The target, the ribonuclease P protein component from Burkholderiales: MAHPPHHVLAELETLLLPLSRPESFSASLRGPSVHAEEFRLHFRDAREPDVANDVLQSCGPAGRICVLGFVLPKRLCKHAVRRNLIRRATRDCLREHLRTVPDWPSAPPPVLVLKLTRKLPETFVSASSPALSRYVRARIQALLNLYARRGRPSATPARPGFADQGPSQIQAETRP

The starting design, a 76-residue minibinder: NPYTIQLKNGKDYIIDIPSPPIVAKYIILYILLQTMFAIDRELKRMEKDPKASKEDIEIVSKILLELISIYKEIQQ

Computed backbone of the complex, before any changes:
């Protein structure tokens, strides 16, 4: 007997949910973040699902799920095409990250907000280009790597006198 | 539909707030995904059970494939 549903379902193992409430954006933006050049990635755990309800969570977690929002100010990035390039690059990098990392939190799912904090280099003349896409993807990957390291437990959590890694769990930058 | 919020710096920020139809789409995708994995777990259990009917296993497998098809169609 063939098992076609099992491997077809395995290909659907990730879901990116859009962050949907302005107050949820505000909560994320007040919280901790990691920083790579022009971009900041804010993170928190979802305390209430933006697009899901309590009944759905009672069925147990399935797949690797992340809630994702964007803050891309027009004053920093006026071209809609370029803002869409950033969104696509972020979703692509995040889906790959979710597929490849050894552990991903399943309950509650993380909430991530990608924020552009300054203009991209003026050397990128076109609103969209392969070079710009590579630049942005490198920054997003750096943020995801920093985020992943923030979430890891200390290697030596036991007694006093160990190297100082135990107290930091989310530490690249904290912003009020 | 994009929304603009202002942070403490007073500048415009575009946030991606999905419209109500898009919110409904993602709620449905989330429900389907949870349901499909639950059925997949049950199917795996049935496949290991020597008492389980092969006919029943095929029916459940077909149901799961139908749900996966619906999920992919909605996802587009």
């Amino acid at each position: 007997m063939a098992h076609p549903p099992h491997h077809v379902l395995a290909e659907l193992e990730t879901l990116l949910l859009p962050l949907s409430r302005p107050e949820s954006f505000s909560a994320s933006l007040r919280g901790p973040s990691v920083h790579a050049e022009e971009f900041r990635l804010h993170f928190r755990d979802a305390r209430e699902p933006d697009v899901a309800n309590d009944v759905l969570q009672s069925c147990g977690p399935a797949g690797r799920i992340c809630v994702l929002g964007f803050v891309l100010p027009k004053r920093l990035c006026k071209h809609a095409v370029r803002r869409n390039l950033i969104r696509r690059a972020t979703r692509d990098c995040l889906r790959e990250h979710l597929r490849t990392v050894p552990d991903w939190p399943s309950a509650p799912p993380p909430v991530l907000v990608l924020k552009l904090t300054r203009k991209l280099p003026e050397t990128f003349v076109s609103a969209s280009s392969p070079a710009l896409s590579r630049y942005v993807r490198a920054r997003i990957q750096a943020l995801l790597n920093l985020y992943a390291r923030r979430g890891r437990p200390s290697a030596t959590p036991a007694r006093p006198g160990f190297a100082d890694q135990g107290p930091s769990q989310i530490q690249a930058e904290t912003r009020p | 539909n994009p929304y603009t919020i202002q942070l403490k710096n007073g500048k415009d920020y575009i946030i991606d707030i999905p419209s109500p139809p898009i919110v409904a789409k993602y709620i449905i995708l989330y429900i389907l995904l949870q349901t499909m994995f639950a059925i997949d777990r049950e199917l795996k259990r049935m496949e290991k059970d020597p008492k389980a009917s092969k006919e029943d296993i095929e029916i459940v497998s077909k149901i799961l494939l139908e749900l996966i098809s619906i999920y992919k169609e909605i996802q587009q």

The binder's two helices lie against a largely hydrophobic target surface that includes P5, H6, L9, L12 and L15. Its second strand runs alongside target V71 and L72 and rests side chains on target P22 and F25. All structures and binding effects described here come from computer prediction, not from experiment. Each mutant is made from, and compared with, the best design so far, called the incumbent.

Does Y3Q cost us anything in binding to the target? No, it is predicted to gain binding, and the mutant becomes the incumbent. Y3, in the binder's first strand, has no stable contact, and the smaller glutamine only grazes target P22. Binder L7 also settles against target S26, so the benefit may be indirect, through a better seating of the strand.

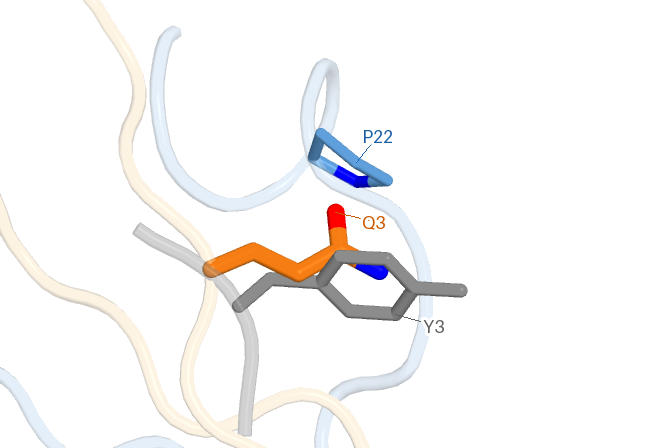
Y3Q beside target P22, with the old side chain in gray, the new one in orange and the target residue in blue. Only one of the repeated predictions is pictured each time, with dashes for its possible hydrogen bonds; only those that persist from model to model count as bonds in the text.

May I ask whether D40E/E47R/L65V is bad news for binding? Yes, the prediction is weaker binding. In the binder's first helix, D40 and E47 both hydrogen-bond to target H6. The longer E40 keeps only a contact with target L9, R47 merely brushes target H3, and binder L43 also leaves H6. In the second helix, position 65 shifts from target P5 to P4. A looser hold on the histidine is a plausible cause, though no single swap can be blamed.

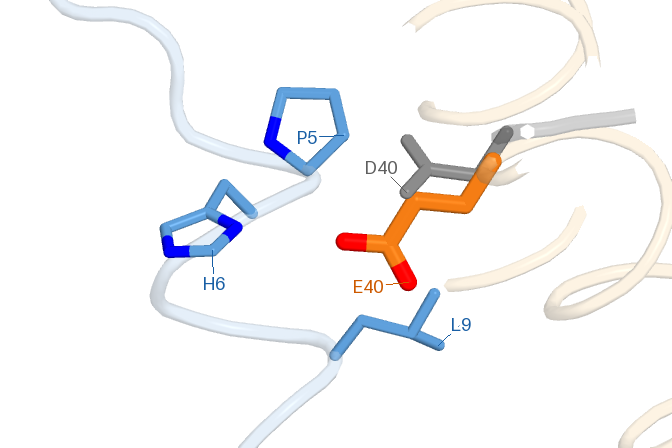
D40E with target P5, H6 and L9.

Does I17L/I39L/D40Y strengthen or weaken the complex with the target? It weakens the modelled complex. In the binder's second strand, L17 meets target S20, R21, P22 and F25, as isoleucine does. In the first helix, position 39 stays out of contact and Y40 retains the aspartate's partners. The losses lie nearby: binder Q34 drops its hydrogen bond to the backbone of target A62, while binder M36 and L43 leave target L9 and H6, respectively. The bulky tyrosine might displace the helix, but its effect is not isolated.

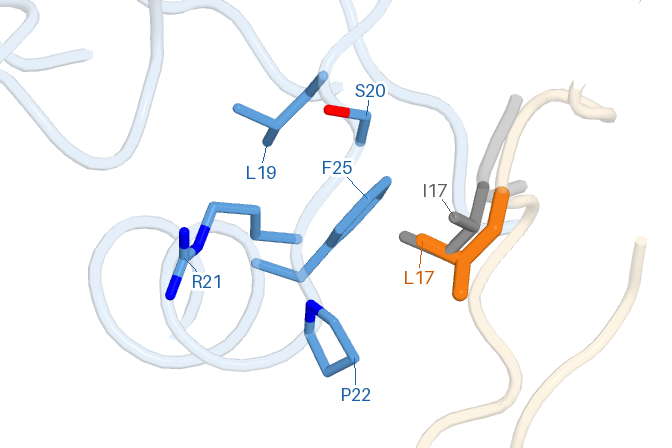
I17L among target L19, S20, R21, P22 and F25.

Does D40S cost us any binding? No, predicted binding holds about level, and the incumbent stays. Serine keeps the hydrogen bond to target H6 but gives up packing against target H6 and L9. Farther away, binder D16 loses a backbone hydrogen bond to target F70. A small polar group that still reaches the histidine appears sufficient here.

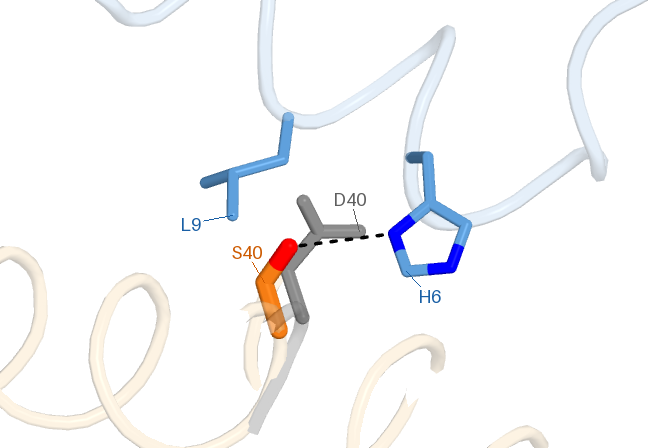
D40S next to target H6 and L9.

Is Y71V bad news for the binder? Yes, it is expected to bind less well. Y71, in the binder's second helix, lies against target L12, and with valine there the binder can no longer be placed reliably on the target. Valine is hydrophobic too, but it may be too short to cover the leucine, and its branched shape is less suited to a helix.

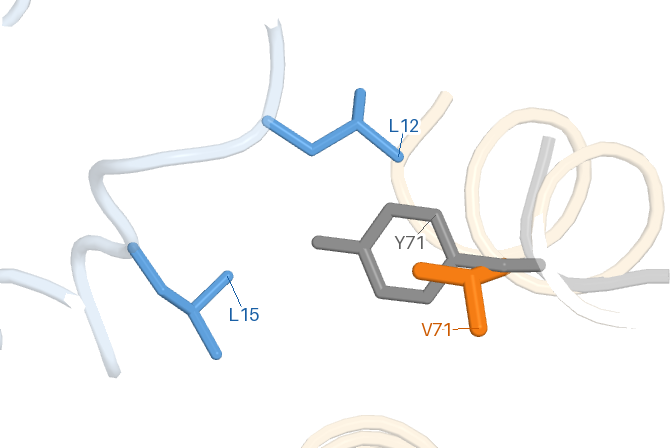
Y71V, laid onto the earlier design's pose, with target L12 and L15.

Does Y30I/D40Y/Y71V strengthen or weaken the complex? It is predicted to weaken it. Binder Y30 extends from the first helix across target L15, V55, L56, C59 and I65, a broad patch that suits a large ring. The other swaps alter the partners of target H6, L9 and L12. The mutant's placement is too uncertain to reveal new contacts, and because Y71V is harmful alone, the result says little about Y30I itself.

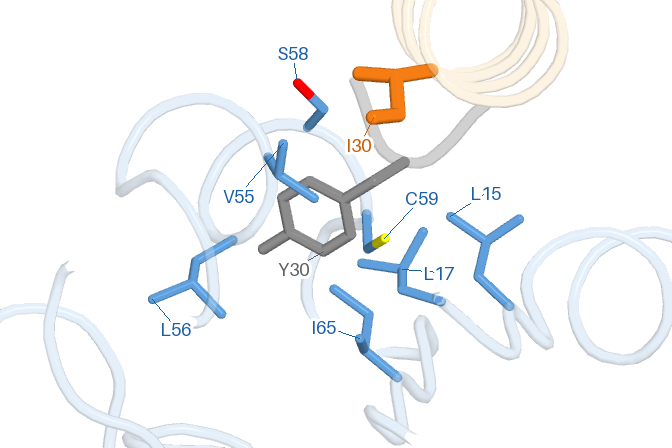
Y30I with target L15, L17, V55, L56, S58, C59 and I65.

Does I5L cost us anything in binding? There is no clear cost or gain in the prediction, so I5 stays. Either side chain reaches from the binder's first strand to target P22, F25 and S26, suggesting that this patch accepts both hydrophobic shapes. An added contact between binder L29 and target L15 brings no evident advantage.

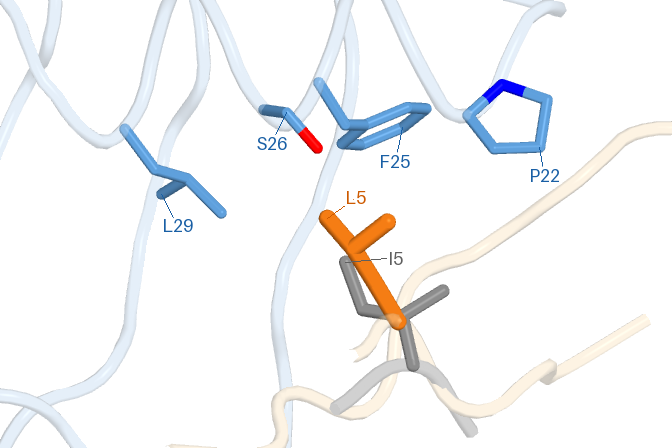
I5L facing target P22, F25, S26 and L29.

If you don't mind my asking, is I15S/K44I/E47K bad news for binding? Yes, computed binding is far worse, and no dependable arrangement of the complex emerges. In the incumbent, I15 of the second strand rests on target P22 and F25, while K44 packs against target H6 and E47 hydrogen-bonds to it. Serine removes hydrophobic surface, and lysine cannot accept a hydrogen bond as glutamate does. Disturbing both regions together may explain the size of the loss.

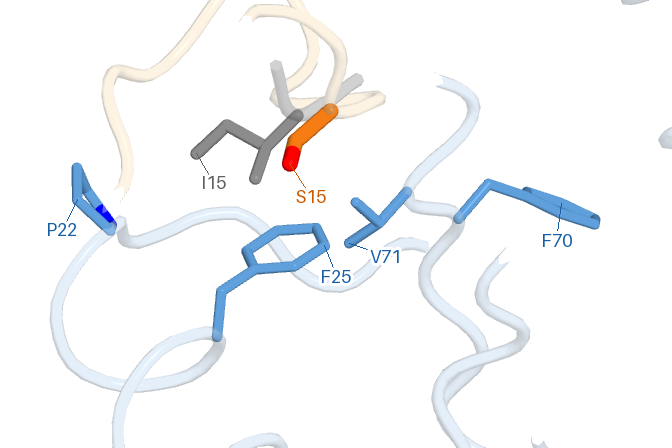
I15S with target P22, F25, F70 and V71.

Does I14E strengthen or weaken the complex with the target? It strengthens the predicted complex and joins Y3Q in the incumbent. From the binder's second strand, isoleucine only skims target F70, V71, L72 and K74. Glutamate lies against target P73 and hydrogen-bonds to the backbone of target K74. The likely benefit is a polar partner for that loop's backbone; no salt bridge to the lysine appears.

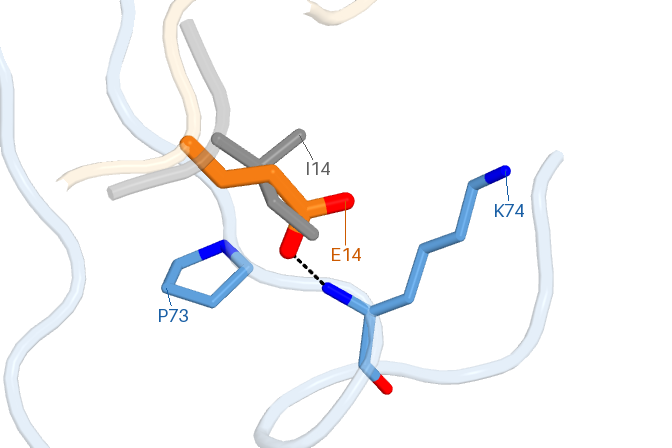
I14E beside target P73 and K74.

Does Y13E cost us any binding? No, the mutant gains predicted binding, and this swap is carried forward too. Y13, also in the binder's second strand, touches target L29, V71 and K115. Glutamate gives up the valine, keeps the leucine and forms a salt bridge with the lysine. Pairing that positive charge seems to be worth more than the ring's extra packing.

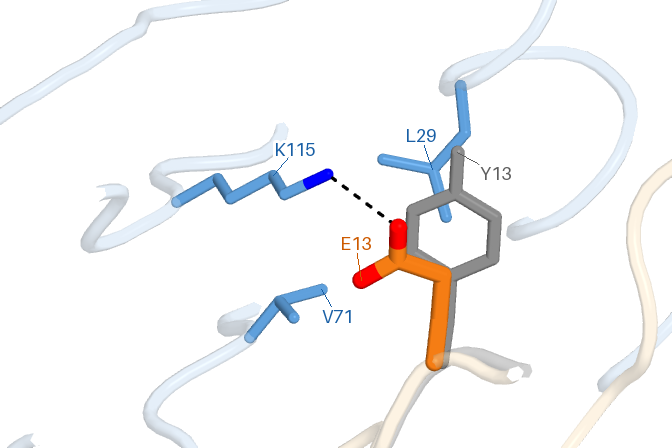
Y13E with target L29, V71 and K115.

May I ask whether I28T is bad news for the binder? No, it is neither good nor bad for modelled binding, and it is not kept. Neither residue at this first-helix position holds a contact with the target, which fits the lack of effect. Binder E47 picks up a contact with target H3, without apparent benefit.

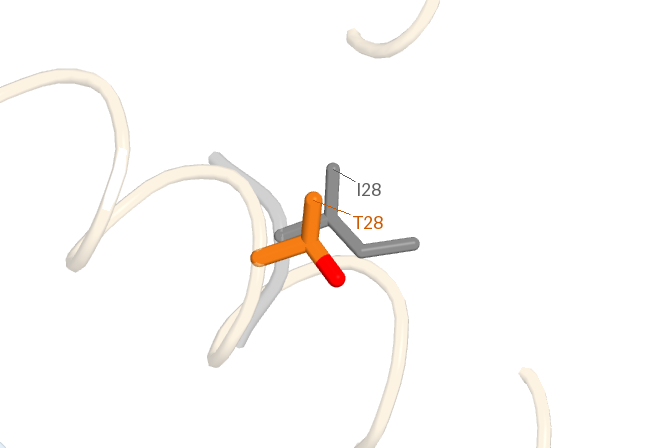
I28T, with no target residue near enough to draw.

Does P2E/I17N/L64R strengthen or weaken the complex? It weakens it greatly in the prediction. In the binder's first strand, E2 replaces a glancing contact with salt bridges to target K74, R83 and R87. However, polar N17 abandons target P22 and F25 and scarcely reaches S20, while position 64 in the second helix moves from target P5 to L9. Other contacts rearrange: binder M36 trades target L9 for L12, and binder D40 loses its hydrogen bond to target H6. The new charge pairs apparently cannot offset these disruptions, although each swap's share is unknown.

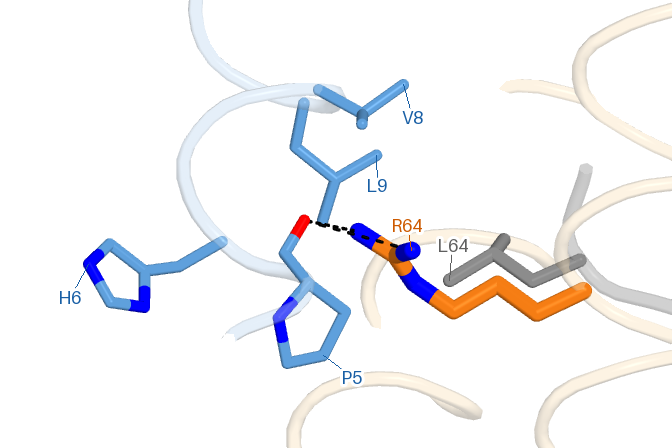
L64R near target P5, H6, V8 and L9.

Does N1G/D12K/S69E cost us anything in binding? No, computed binding improves, and all three swaps enter the incumbent. They sit in the binder's first strand, second strand and second helix, respectively, and none has a lasting target contact before or after. Elsewhere, binder L7 gains target S26 and binder L33 gains target I65, while binder Y30 loses target L15 and V55. These contacts do not clearly explain the improvement.

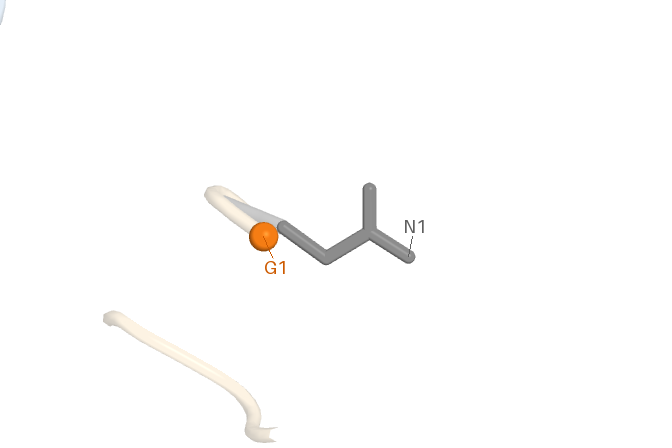
N1G, with no target residue within drawing range.

Is K62S bad news for binding? No, the prediction is about the same, and the incumbent keeps K62. Neither lysine nor serine engages the target from this spot in the binder's second helix, so its charge and length seem to matter little.

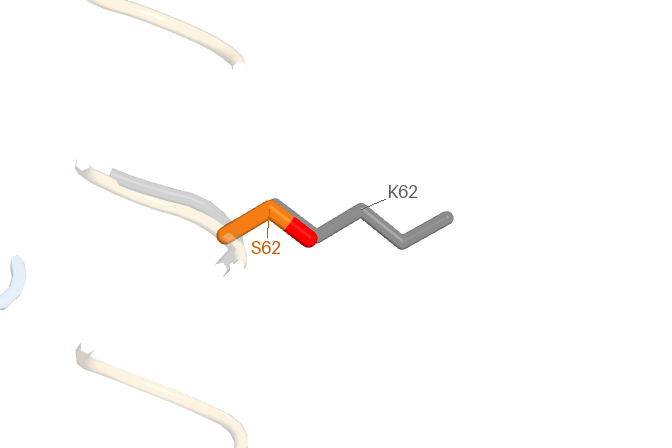
K62S, with no target residue close enough to show.

Does L29V/D40G/Y71F strengthen or weaken the complex with the target? It is predicted to weaken it severely, leaving the binder's position unresolved. In the incumbent, binder L29 meets target L15, D40 meets target H6 and L9, and Y71 meets target L12. Valine shortens the first side chain, glycine removes the second, and phenylalanine strips the hydroxyl from the third. Unlike the tolerated serine, glycine offers no side-chain hydrogen bond, and it may loosen the helix, but any of the swaps could contribute.

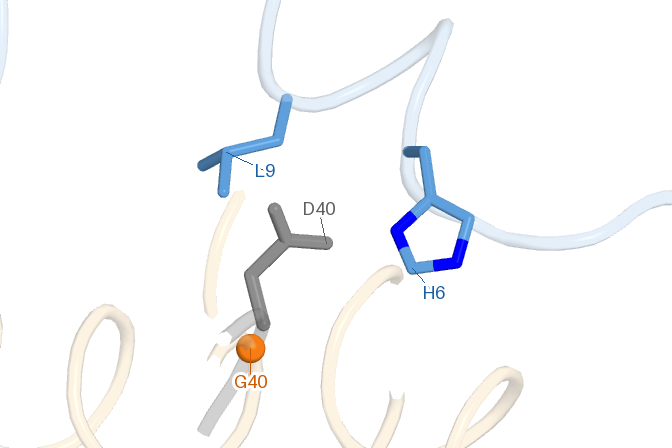
D40G, laid onto the earlier design's pose, with target H6 and L9.

The best design overall carries N1G/Y3Q/D12K/Y13E/I14E/S69E and is predicted to bind far better than the start, with a confidently modelled interface: GPQTIQLKNGKKEEIDIPSPPIVAKYIILYILLQTMFAIDRELKRMEKDPKASKEDIEIVSKILLELIEIYKEIQQ

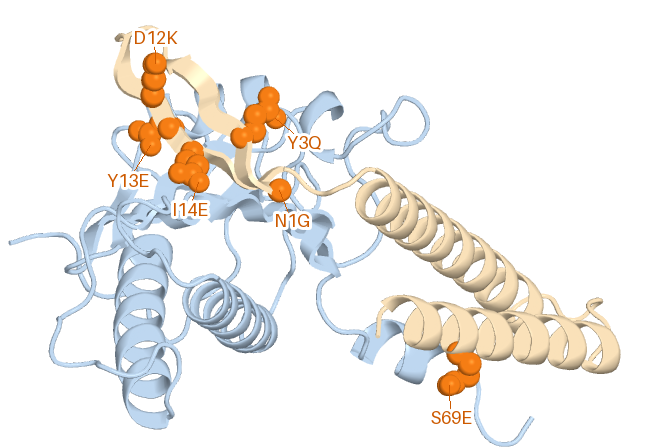
The whole final complex, with the target in pale blue, the binder in pale orange and the side chains that differ from the start as orange spheres.

Against this target, the predictions favor a second strand that combines acidic and hydrophobic side chains. Glutamate at binder position 13 pairs with target K115, and glutamate at 14 bonds to the backbone of target K74; each helps as a single swap. Binder D16, never varied, adds a salt bridge to target R87. Binder I15 and I17 cover target P22 and F25, supported by isoleucine or leucine at position 5. Glutamine is preferred over tyrosine at position 3.

Along the helices, the predictions favor keeping binder Y71 on target L12, and hydrogen-bonding partners for target H6 at binder positions 40 (aspartate or serine) and 47 (glutamate). Binder Y26, L29, Y30, L33, F37, L64, L65 and I68 supply broad hydrophobic packing, though none is tested alone.

The clearest thing to avoid is shrinking Y71 to valine. Combined swaps also argue, less directly, against polar residues at binder positions 15 and 17, a positive charge at 47, and glycine or larger side chains at 40. Added charge is favored where it finds a partner while leaving the main hydrophobic contacts intact.